The target was carboxymuconolactone decarboxylase from Streptomyces.

Target sequence: MLSILAGGVTVPQDLSSRTAGAVALLKESPHTLDGFLKLSEIFESTTLDPHSRETVVLTVAARNQCHLCVDMHEAKFAALGPAPERARLDAVRRFTLQVLAASGAVSDAELEAFFAHGYTRQNALEVVLGIGTYTVSTFANRLTRAA

Starting minibinder sequence: MSKEEKIRKLLQILVSLADQTFDVEVAYWNVERTSKSEKEKKDAKKLAEEIKKDLFKRSKYVEKKLEEVVKQ

Predicted structure:
């Protein structure tokens, strides 16, 4: 949940130190860190708009209970400035949850509902990319118990 | 500047400091895994720790400023 849109702001605490801790643990596997860096760079270059991209990331982070990821990406979302129509962002959040719940096997009706808010089939695949990218980081943080 | 704009700019700075911390950790890790020089690795570790200390101090200052703005 974006604290600013809910009428308040939760100040993220210790982002720099928590980030340092998360990277220190993630680099125990150079391949895992390298994979995340490459995937995140590719995801940031997709045709999803910046607010939609952060919505995907926040949805994954919240579902996977990565508190650092939620704190970071709520701040990034707020820093983007005025958000597009809420109904559109609600649609990409819902679609992201549908993909996660069905392991990708979303119904035609779910796809059409997503498209109805101006998203494309390319965007649907880019949501899959975002899910994969941020599952790597969120699962790694949970697995390593980043301190 | 509006309260909302002040908050947005402070969040931008806070995120930037965390991003810089991430970059410092990655840069040090690349030296640690690729360098054949124990001196180079030791120097890079010391530099990374100094930069992270500064980033942490600046991050705490920004957090405090953000708390003050949110309260007003």
């Amino acid at each position: 949940m974006l604290s600013i849109l809910a009428g308040g702001v939760t100040v993220p605490q210790d982002l720099s130190s928590r980030t340092a801790g998360a990277v220190a643990l993630l680099k125990e596997s150079p391949h895992t860190l390298d994979g995340f860096l490459k995937l995140s760079e590719i995801f940031e270059s997709t045709t999803l708009d910046p607010h939609s991209r952060e919505t995907v990331v926040l949805t994954v982070a919240a579902r996977n209970q990565c508190h650092l990821c939620v704190d970071m990406h709520e701040a990034k979302f707020a820093a983007l400035g005025p958000a597009p129509e809420r109904a559109r962002l609600d649609a990409v959040r819902r679609f992201t949850l549908q993909v996660l719940a069905a392991s990708g096997a979303v119904s035609d009706a779910e796809l059409e509902a997503f498209f109805a808010h101006g998203y494309t089939r390319q965007n649907a695949l880019e949501v899959v990319l975002g899910i994969g990218t941020y599952t790597v980081s969120t699962f790694a943080n949970r697995l390593t118990r980043a301190a | 500047m509006s309260k909302e704009e002040k908050i947005r700019k402070l969040l931008q700075i806070l995120v930037s400091l965390a991003d810089q911390t991430f970059d410092v950790e990655v840069a040090y890790w690349n030296v640690e895994r690729t360098s054949k020089s124990e001196k180079e690795k030791k120097d890079a570790k010391k530099l990374a720790e100094e930069i992270k200390k500064d980033l942490f101090k600046r991050s705490k200052y920004v957090e405090k400023k953000l708390e003050e703005v949110v309260k007003q």

All structures were modeled, and the effects on binding are estimates drawn from them that no experiment has tested.

The first mutant combined D19E and W29Y in the binder's first helix. D19 had formed a salt bridge with target K76, and W29 had rested against target K27, P30 and L33. Computed binding went up, and this became the working design. E19 and Y29 kept the same partners, so the contacts did not explain the gain.

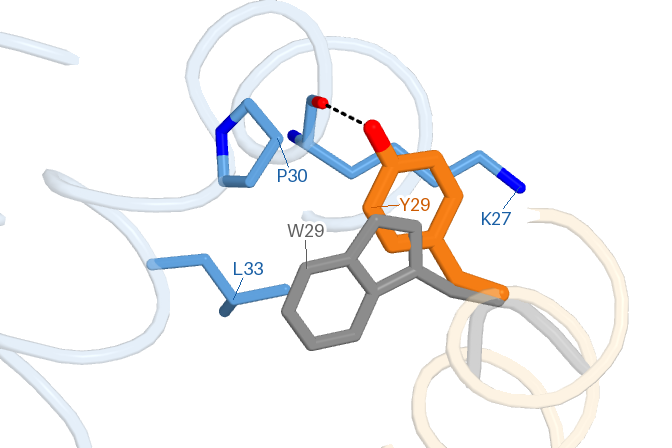
W29Y beside target K27, P30 and L33, with the old side chain gray, the new one orange and target residues blue. The close-ups each come from a single predicted structure, whose polar contacts are dashed; only those that persist from model to model count as bonds in the text.

Q12R, L14S and F56L came next. Q12 had hydrogen-bonded to the backbone of target A79, L14 had touched target P12 and L15, and F56, in the second helix, had covered target S16, S17 and A20. The mutant was a poorer predicted binder. R12 kept the hydrogen bond, but S14 only grazed its neighbors and L56 retained just S17. Lost nonpolar packing at position 14 may have contributed.

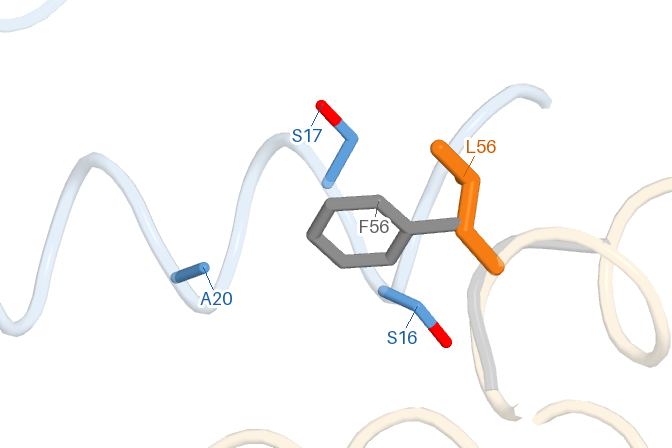
F56L near target S16, S17 and A20.

Q12N was paired with E63R. Q12 had bonded to the backbone of target A79, and E63 to that of target D14, despite their like charges. These mutations were expected to reduce affinity. Both bonds vanished, as did the links from binder K60 to target D14 and binder E67 to target Q13. R63 lay against target V11 and Q13, apparently a poor exchange for that polar network.

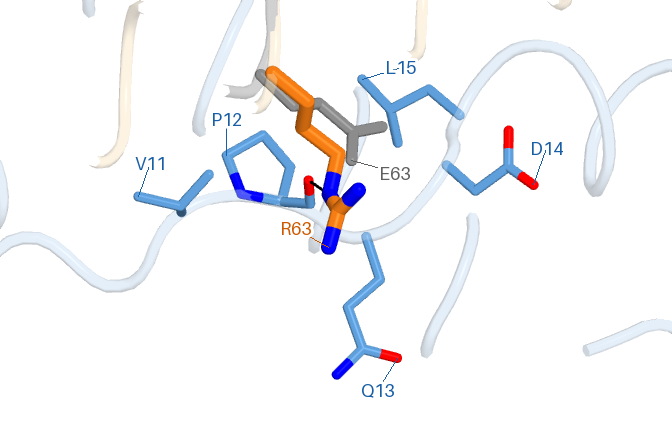
E63R along the target segment from V11 to L15.

Another mutant carried R8Q, Y28F, K52Y and S59D. R8 had touched target A79 and G81, S59 had hydrogen-bonded to target S16, and Y28 and K52 had been peripheral. Computed binding fell sharply. Q8 added a bond to the A79 backbone and D59 sat near the like-charged target D14, while binder L17 and A18 lost their backbone bonds to S16. Disruption around S16 was a plausible cause, though no single mutation could be blamed.

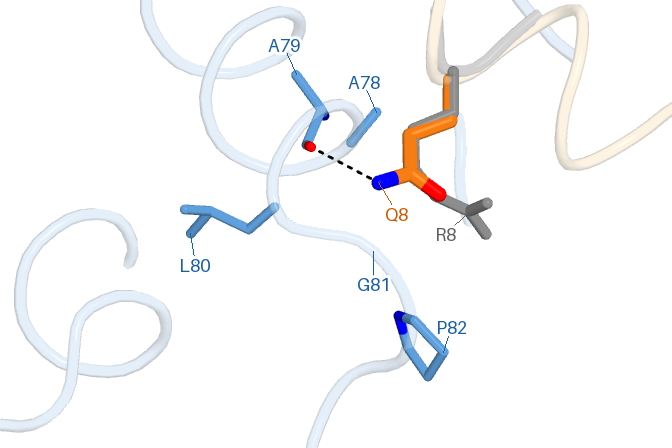
R8Q with target A78, A79 and G81.

F22Y, Y28W, L55D and E63D were tested together. F22 had nestled among target T19, V23, F36 and L37, E63 had engaged target Q13 and D14, and Y28 and L55 had made only glancing contact. The result was a far poorer predicted binder, with no reliable bound arrangement. A hydroxyl in a largely nonpolar pocket, or a shorter reach at position 63, might have been responsible.

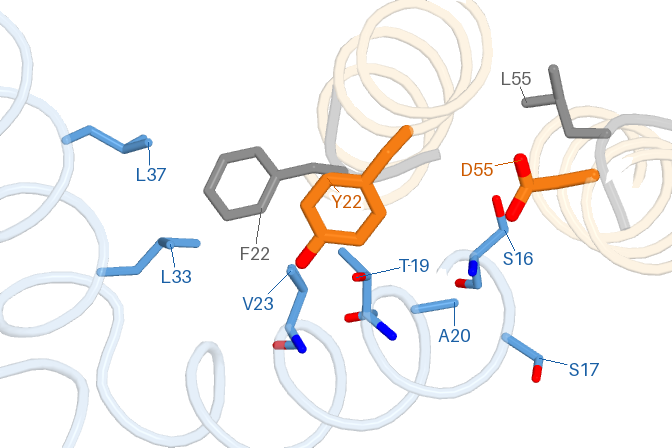
F22Y and L55D laid onto the earlier design's pose, near target S16, T19, V23 and L37.

A18N, Y29W, F56E and V70E followed. A18 had contacted target L15, S16 and M72, Y29 the patch around target P30, F56 the surface around target S17, and V70 target V9. Affinity was expected to drop greatly, and the binder could not be placed with confidence. Putting polar or charged groups on nonpolar contact sites probably carried a cost.

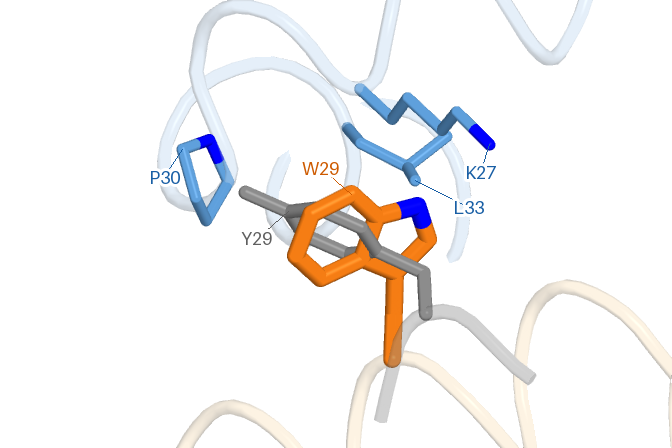
Y29W next to target K27, P30 and L33.

E25Q and L66K changed a glutamate that had bridged to target K27 and a leucine that had leaned on target V11. Computed binding went down steeply. No dependable complex emerged, but glutamine cannot form a salt bridge and lysine is a poor partner for valine, so either could have mattered.

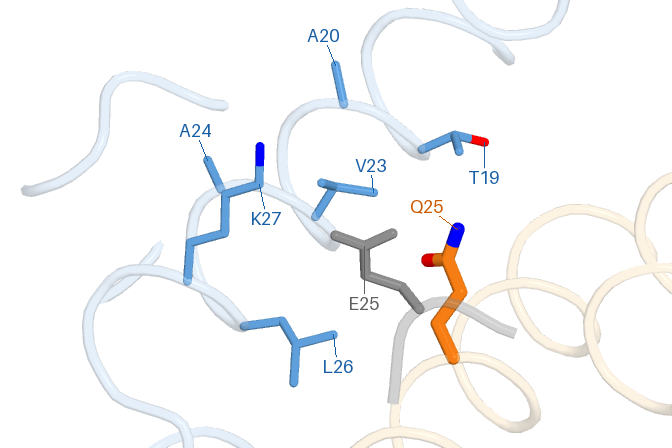
E25Q with target A20, V23 and K27.

T21V was then combined with S59D. T21 had lain against target S16 and A20, and S59 had hydrogen-bonded to S16. Predicted affinity was essentially unchanged, and the working design was retained. V21, similar in shape to threonine, kept the packing, and D59 still bonded to S16. Both seemed adequate substitutes, even with target D14 close to the new aspartate.

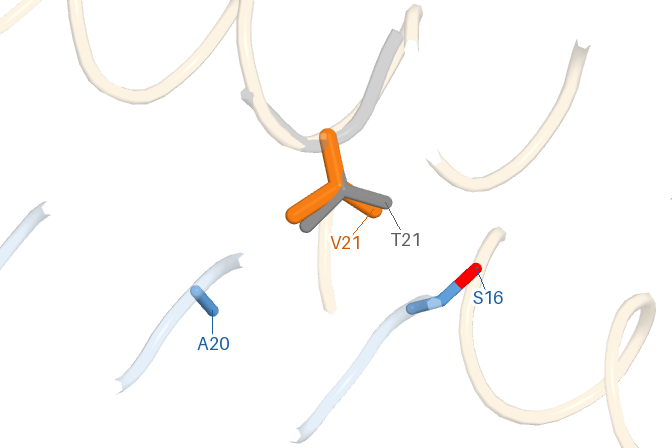
T21V against target S16 and A20.

E19S and F56Y altered the salt-bridge partner of target K76 and the ring over target S16, S17 and A20. This was a much poorer predicted binder. Its placement was too uncertain to read contacts from, although serine's inability to pair charges with K76 offered one explanation.

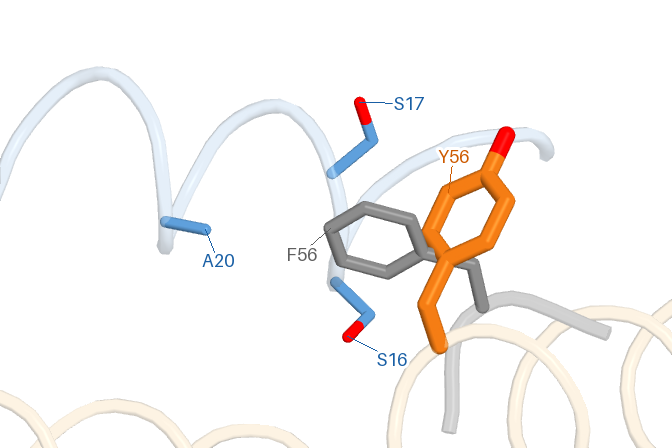
F56Y beside target S16, S17 and A20.

The next mutations were V15P, L55V and E63K. V15 had sat against target A75 and K76, L55 had brushed target S16, and E63 had bonded to the backbone of target D14. They were expected to reduce affinity substantially, and gave no trustworthy binding mode. Proline lacks the backbone hydrogen a helix needs and may have distorted the first helix, while the charge reversal could have added to the damage.

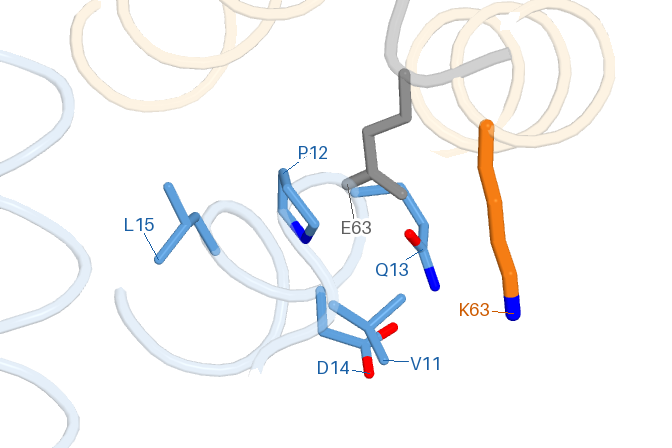
E63K near target V11, Q13 and D14.

N30R, L55A and S59D were introduced together. N30 had lacked a stable target contact, L55 had skimmed target S16, and S59 had hydrogen-bonded to it. The mutant was a better predicted binder and became the working design. D59 now bonded to both the backbone and side chain of S16, whereas R30 only grazed target L37 and A55 stayed marginal. The firmer hold on S16 probably helped, but S59D had brought no gain in other combinations and could not take sole credit.

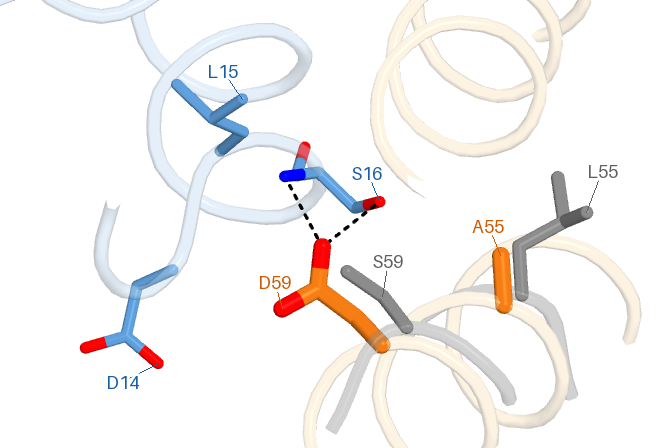
S59D and L55A with target D14, L15 and S16.

On that background came L14T, T21Y and V26I. L14 had touched target P12, T21 had bonded to the backbone of target S16, and V26 had met target L37. Computed binding dropped markedly. I26 additionally reached target L33, but T14 made little contact and Y21 lacked the hydrogen bond. Binder F22 also lost target F36, suggesting that bulk at position 21 might have shifted the helix.

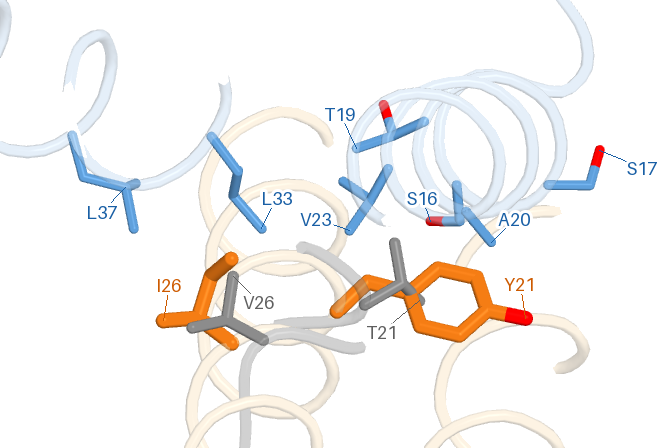
T21Y and V26I among target S16, A20, L33 and L37.

R8E, L14Y and A18E replaced residues that had contacted, respectively, target A79 and G81, target P12, and target L15, S16 and M72. The set was expected to reduce affinity. Y14 nevertheless bonded to the target backbone at P12, D14 and L15, and E18 bonded to target T19 and bridged to target K76, while E8 lost A79. The cost of burying a charge at position 18, or the looser contact at position 8, may have outweighed the new bonds.

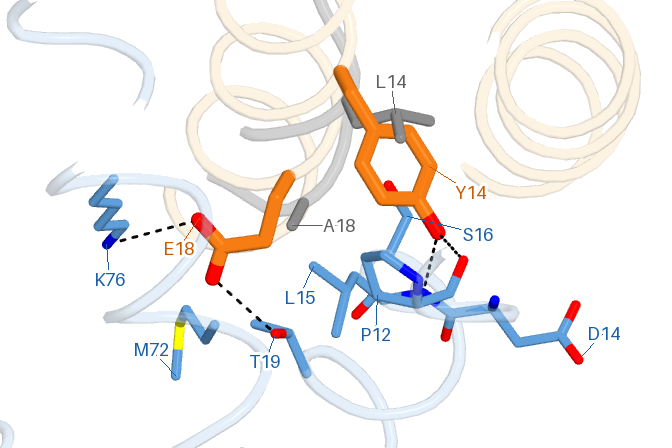
A18E and L14Y with target P12, L15, T19, M72 and K76.

R8W, T21F, F22W and E67W each installed an aromatic side chain. R8 had rested on target A79 and G81, T21 had bonded to target S16, F22 had occupied the pocket by target F36, and E67 had bonded to target Q13. Predicted binding was far poorer. W22 kept the pocket contacts, but W8 scarcely reached the target, and F21 and W67 packed without the former hydrogen bonds. Extra bulk apparently could not replace those polar interactions.

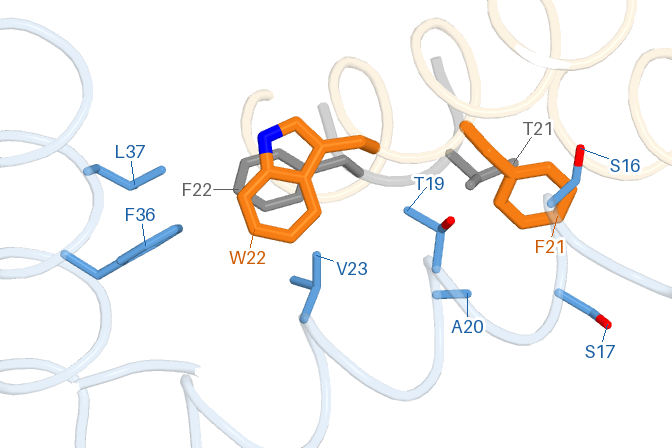
F22W and T21F near target S16, A20, V23, F36 and L37.

R8N, F22Y and E25Q revisited the binder's contacts with target A79 and G81, the target F36 pocket and target K27. Computed binding went down by a wide margin, leaving the complex poorly defined. Both F22Y and E25Q had appeared in earlier large losses, consistent with a preference for phenylalanine and glutamate, though neither was tested alone.

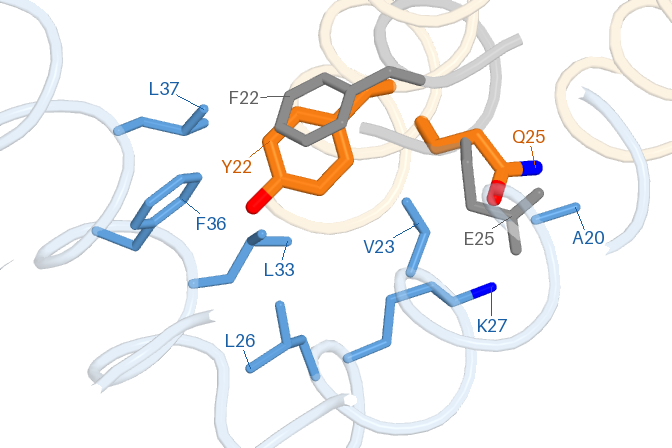
F22Y and E25Q beside target V23, K27, F36 and L37.

A48T, K52R, A55H and F56I all lay in the second helix. F56 had covered target S16, S17 and A20, while the others had made slight contact or none. This mutant was expected to enhance affinity and was adopted as the working design. R52 settled against A20, I56 kept only S17, and T48 and H55 contributed little contact. The salt bridge to target K27 passed from binder E25 to E32, so a subtle reseating of the binder may have underlain the gain.

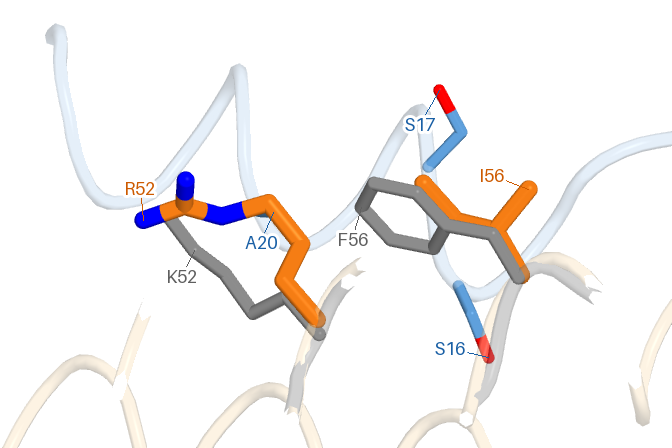
F56I and K52R with target S16, S17 and A20.

E19D, R52K and I56M were applied next. E19 had touched target M72 and bridged to target K76, R52 had met target A20, and I56 target S17. Computed binding declined. M56 added target S16, but D19 lost the salt bridge and K52 hardly reached A20. The greater reach of glutamate and arginine seemed useful here, even though aspartate had reached K76 in the starting design.

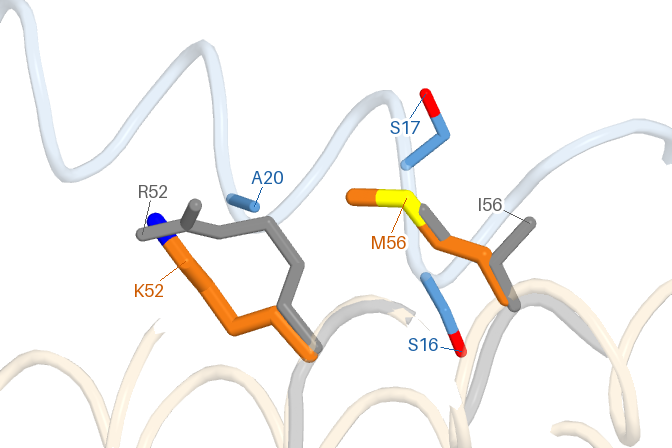
I56M and R52K near target S16, S17 and A20.

Another set comprised R8Y, Q12G, A18L and E67T. R8 and Q12 had engaged target A79, A18 had fitted against target L15 and M72, and E67 had contacted target V11 and Q13. A large reduction in affinity was predicted. Y8 moved to target G81, G12 and T67 lost the former hydrogen bonds, and L18 kept only L15. Binder E19 and F22 also lost target K76 and F36, respectively, perhaps because leucine was too large for alanine's space.

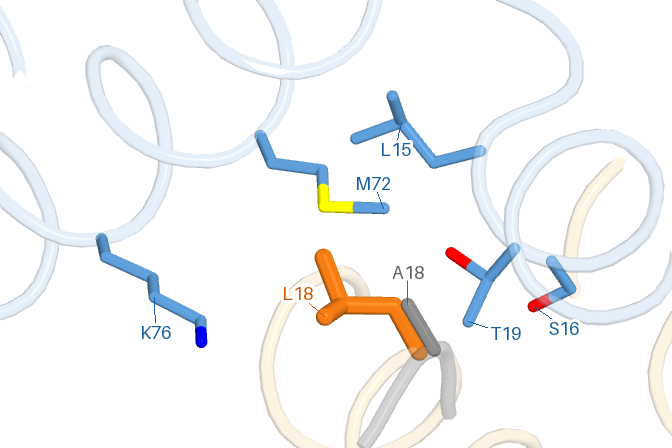
A18L among target L15, T19, M72 and K76.

V15I and E32D changed the valine against target A75 and K76 and the glutamate bridging to target K27. The mutant was a poorer predicted binder. I15 gained target M72, but D32 had no lasting target contact, suggesting that the shorter acid could not reach K27.

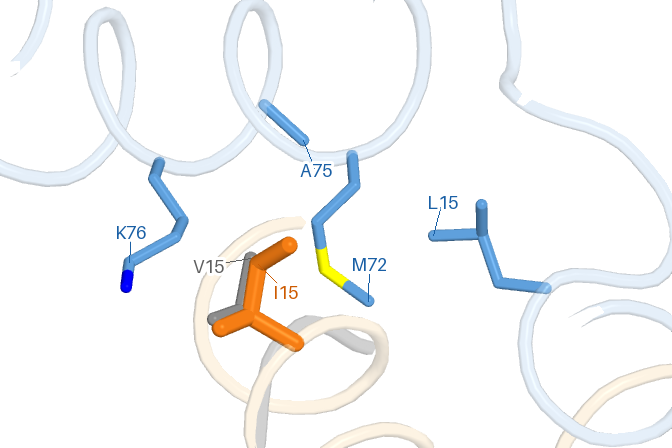
V15I with target M72, A75 and K76.

The best design overall therefore carried D19E, W29Y, N30R, A48T, K52R, L55H, F56I and S59D. It was a far better predicted binder than the starting design, with a confidently modeled interface.

Final sequence: MSKEEKIRKLLQILVSLAEQTFDVEVAYYRVERTSKSEKEKKDAKKLTEEIRKDHIKRDKYVEKKLEEVVKQ

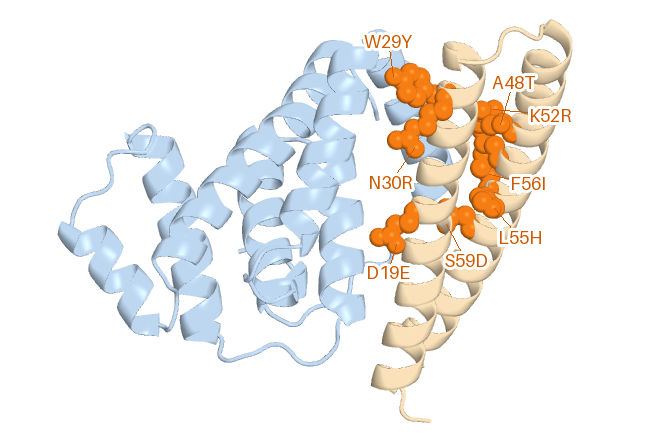
The final complex, with the target pale blue, the binder pale orange and side chains that differ from the start as orange spheres.

The predictions favored a first helix with a snug nonpolar face: leucines at 11 and 14 against target P12, valine at 15 against target A75 and K76, a small alanine at 18 by target L15 and M72, and phenylalanine at 22 in the pocket of target T19, V23, F36 and L37. Position 21 suited a compact threonine or valine. Around this core, glutamates at 19 and 32 paired with target K76 and K27, and binder Q12 held the backbone of target A79. In the final model, binder Y29 hydrogen-bonded to target P30 and D34, and binder R33 bridged to D34.

On the second helix, the predictions favored R52 and I56 against target A20 and S17, aspartate at 59 for target S16, leucine at 66 on target V11, and a polar network from K60, E63 and E67 to target Q13 and D14. They disfavored mutants with bulk at 18 or 21, a larger or hydroxylated ring at 22, proline at 15, shorter acids at 19 or 32, or replacements for R8, Q12, L14, E25, E63 or E67. Because mutations always came in groups, each of these preferences remained an inference.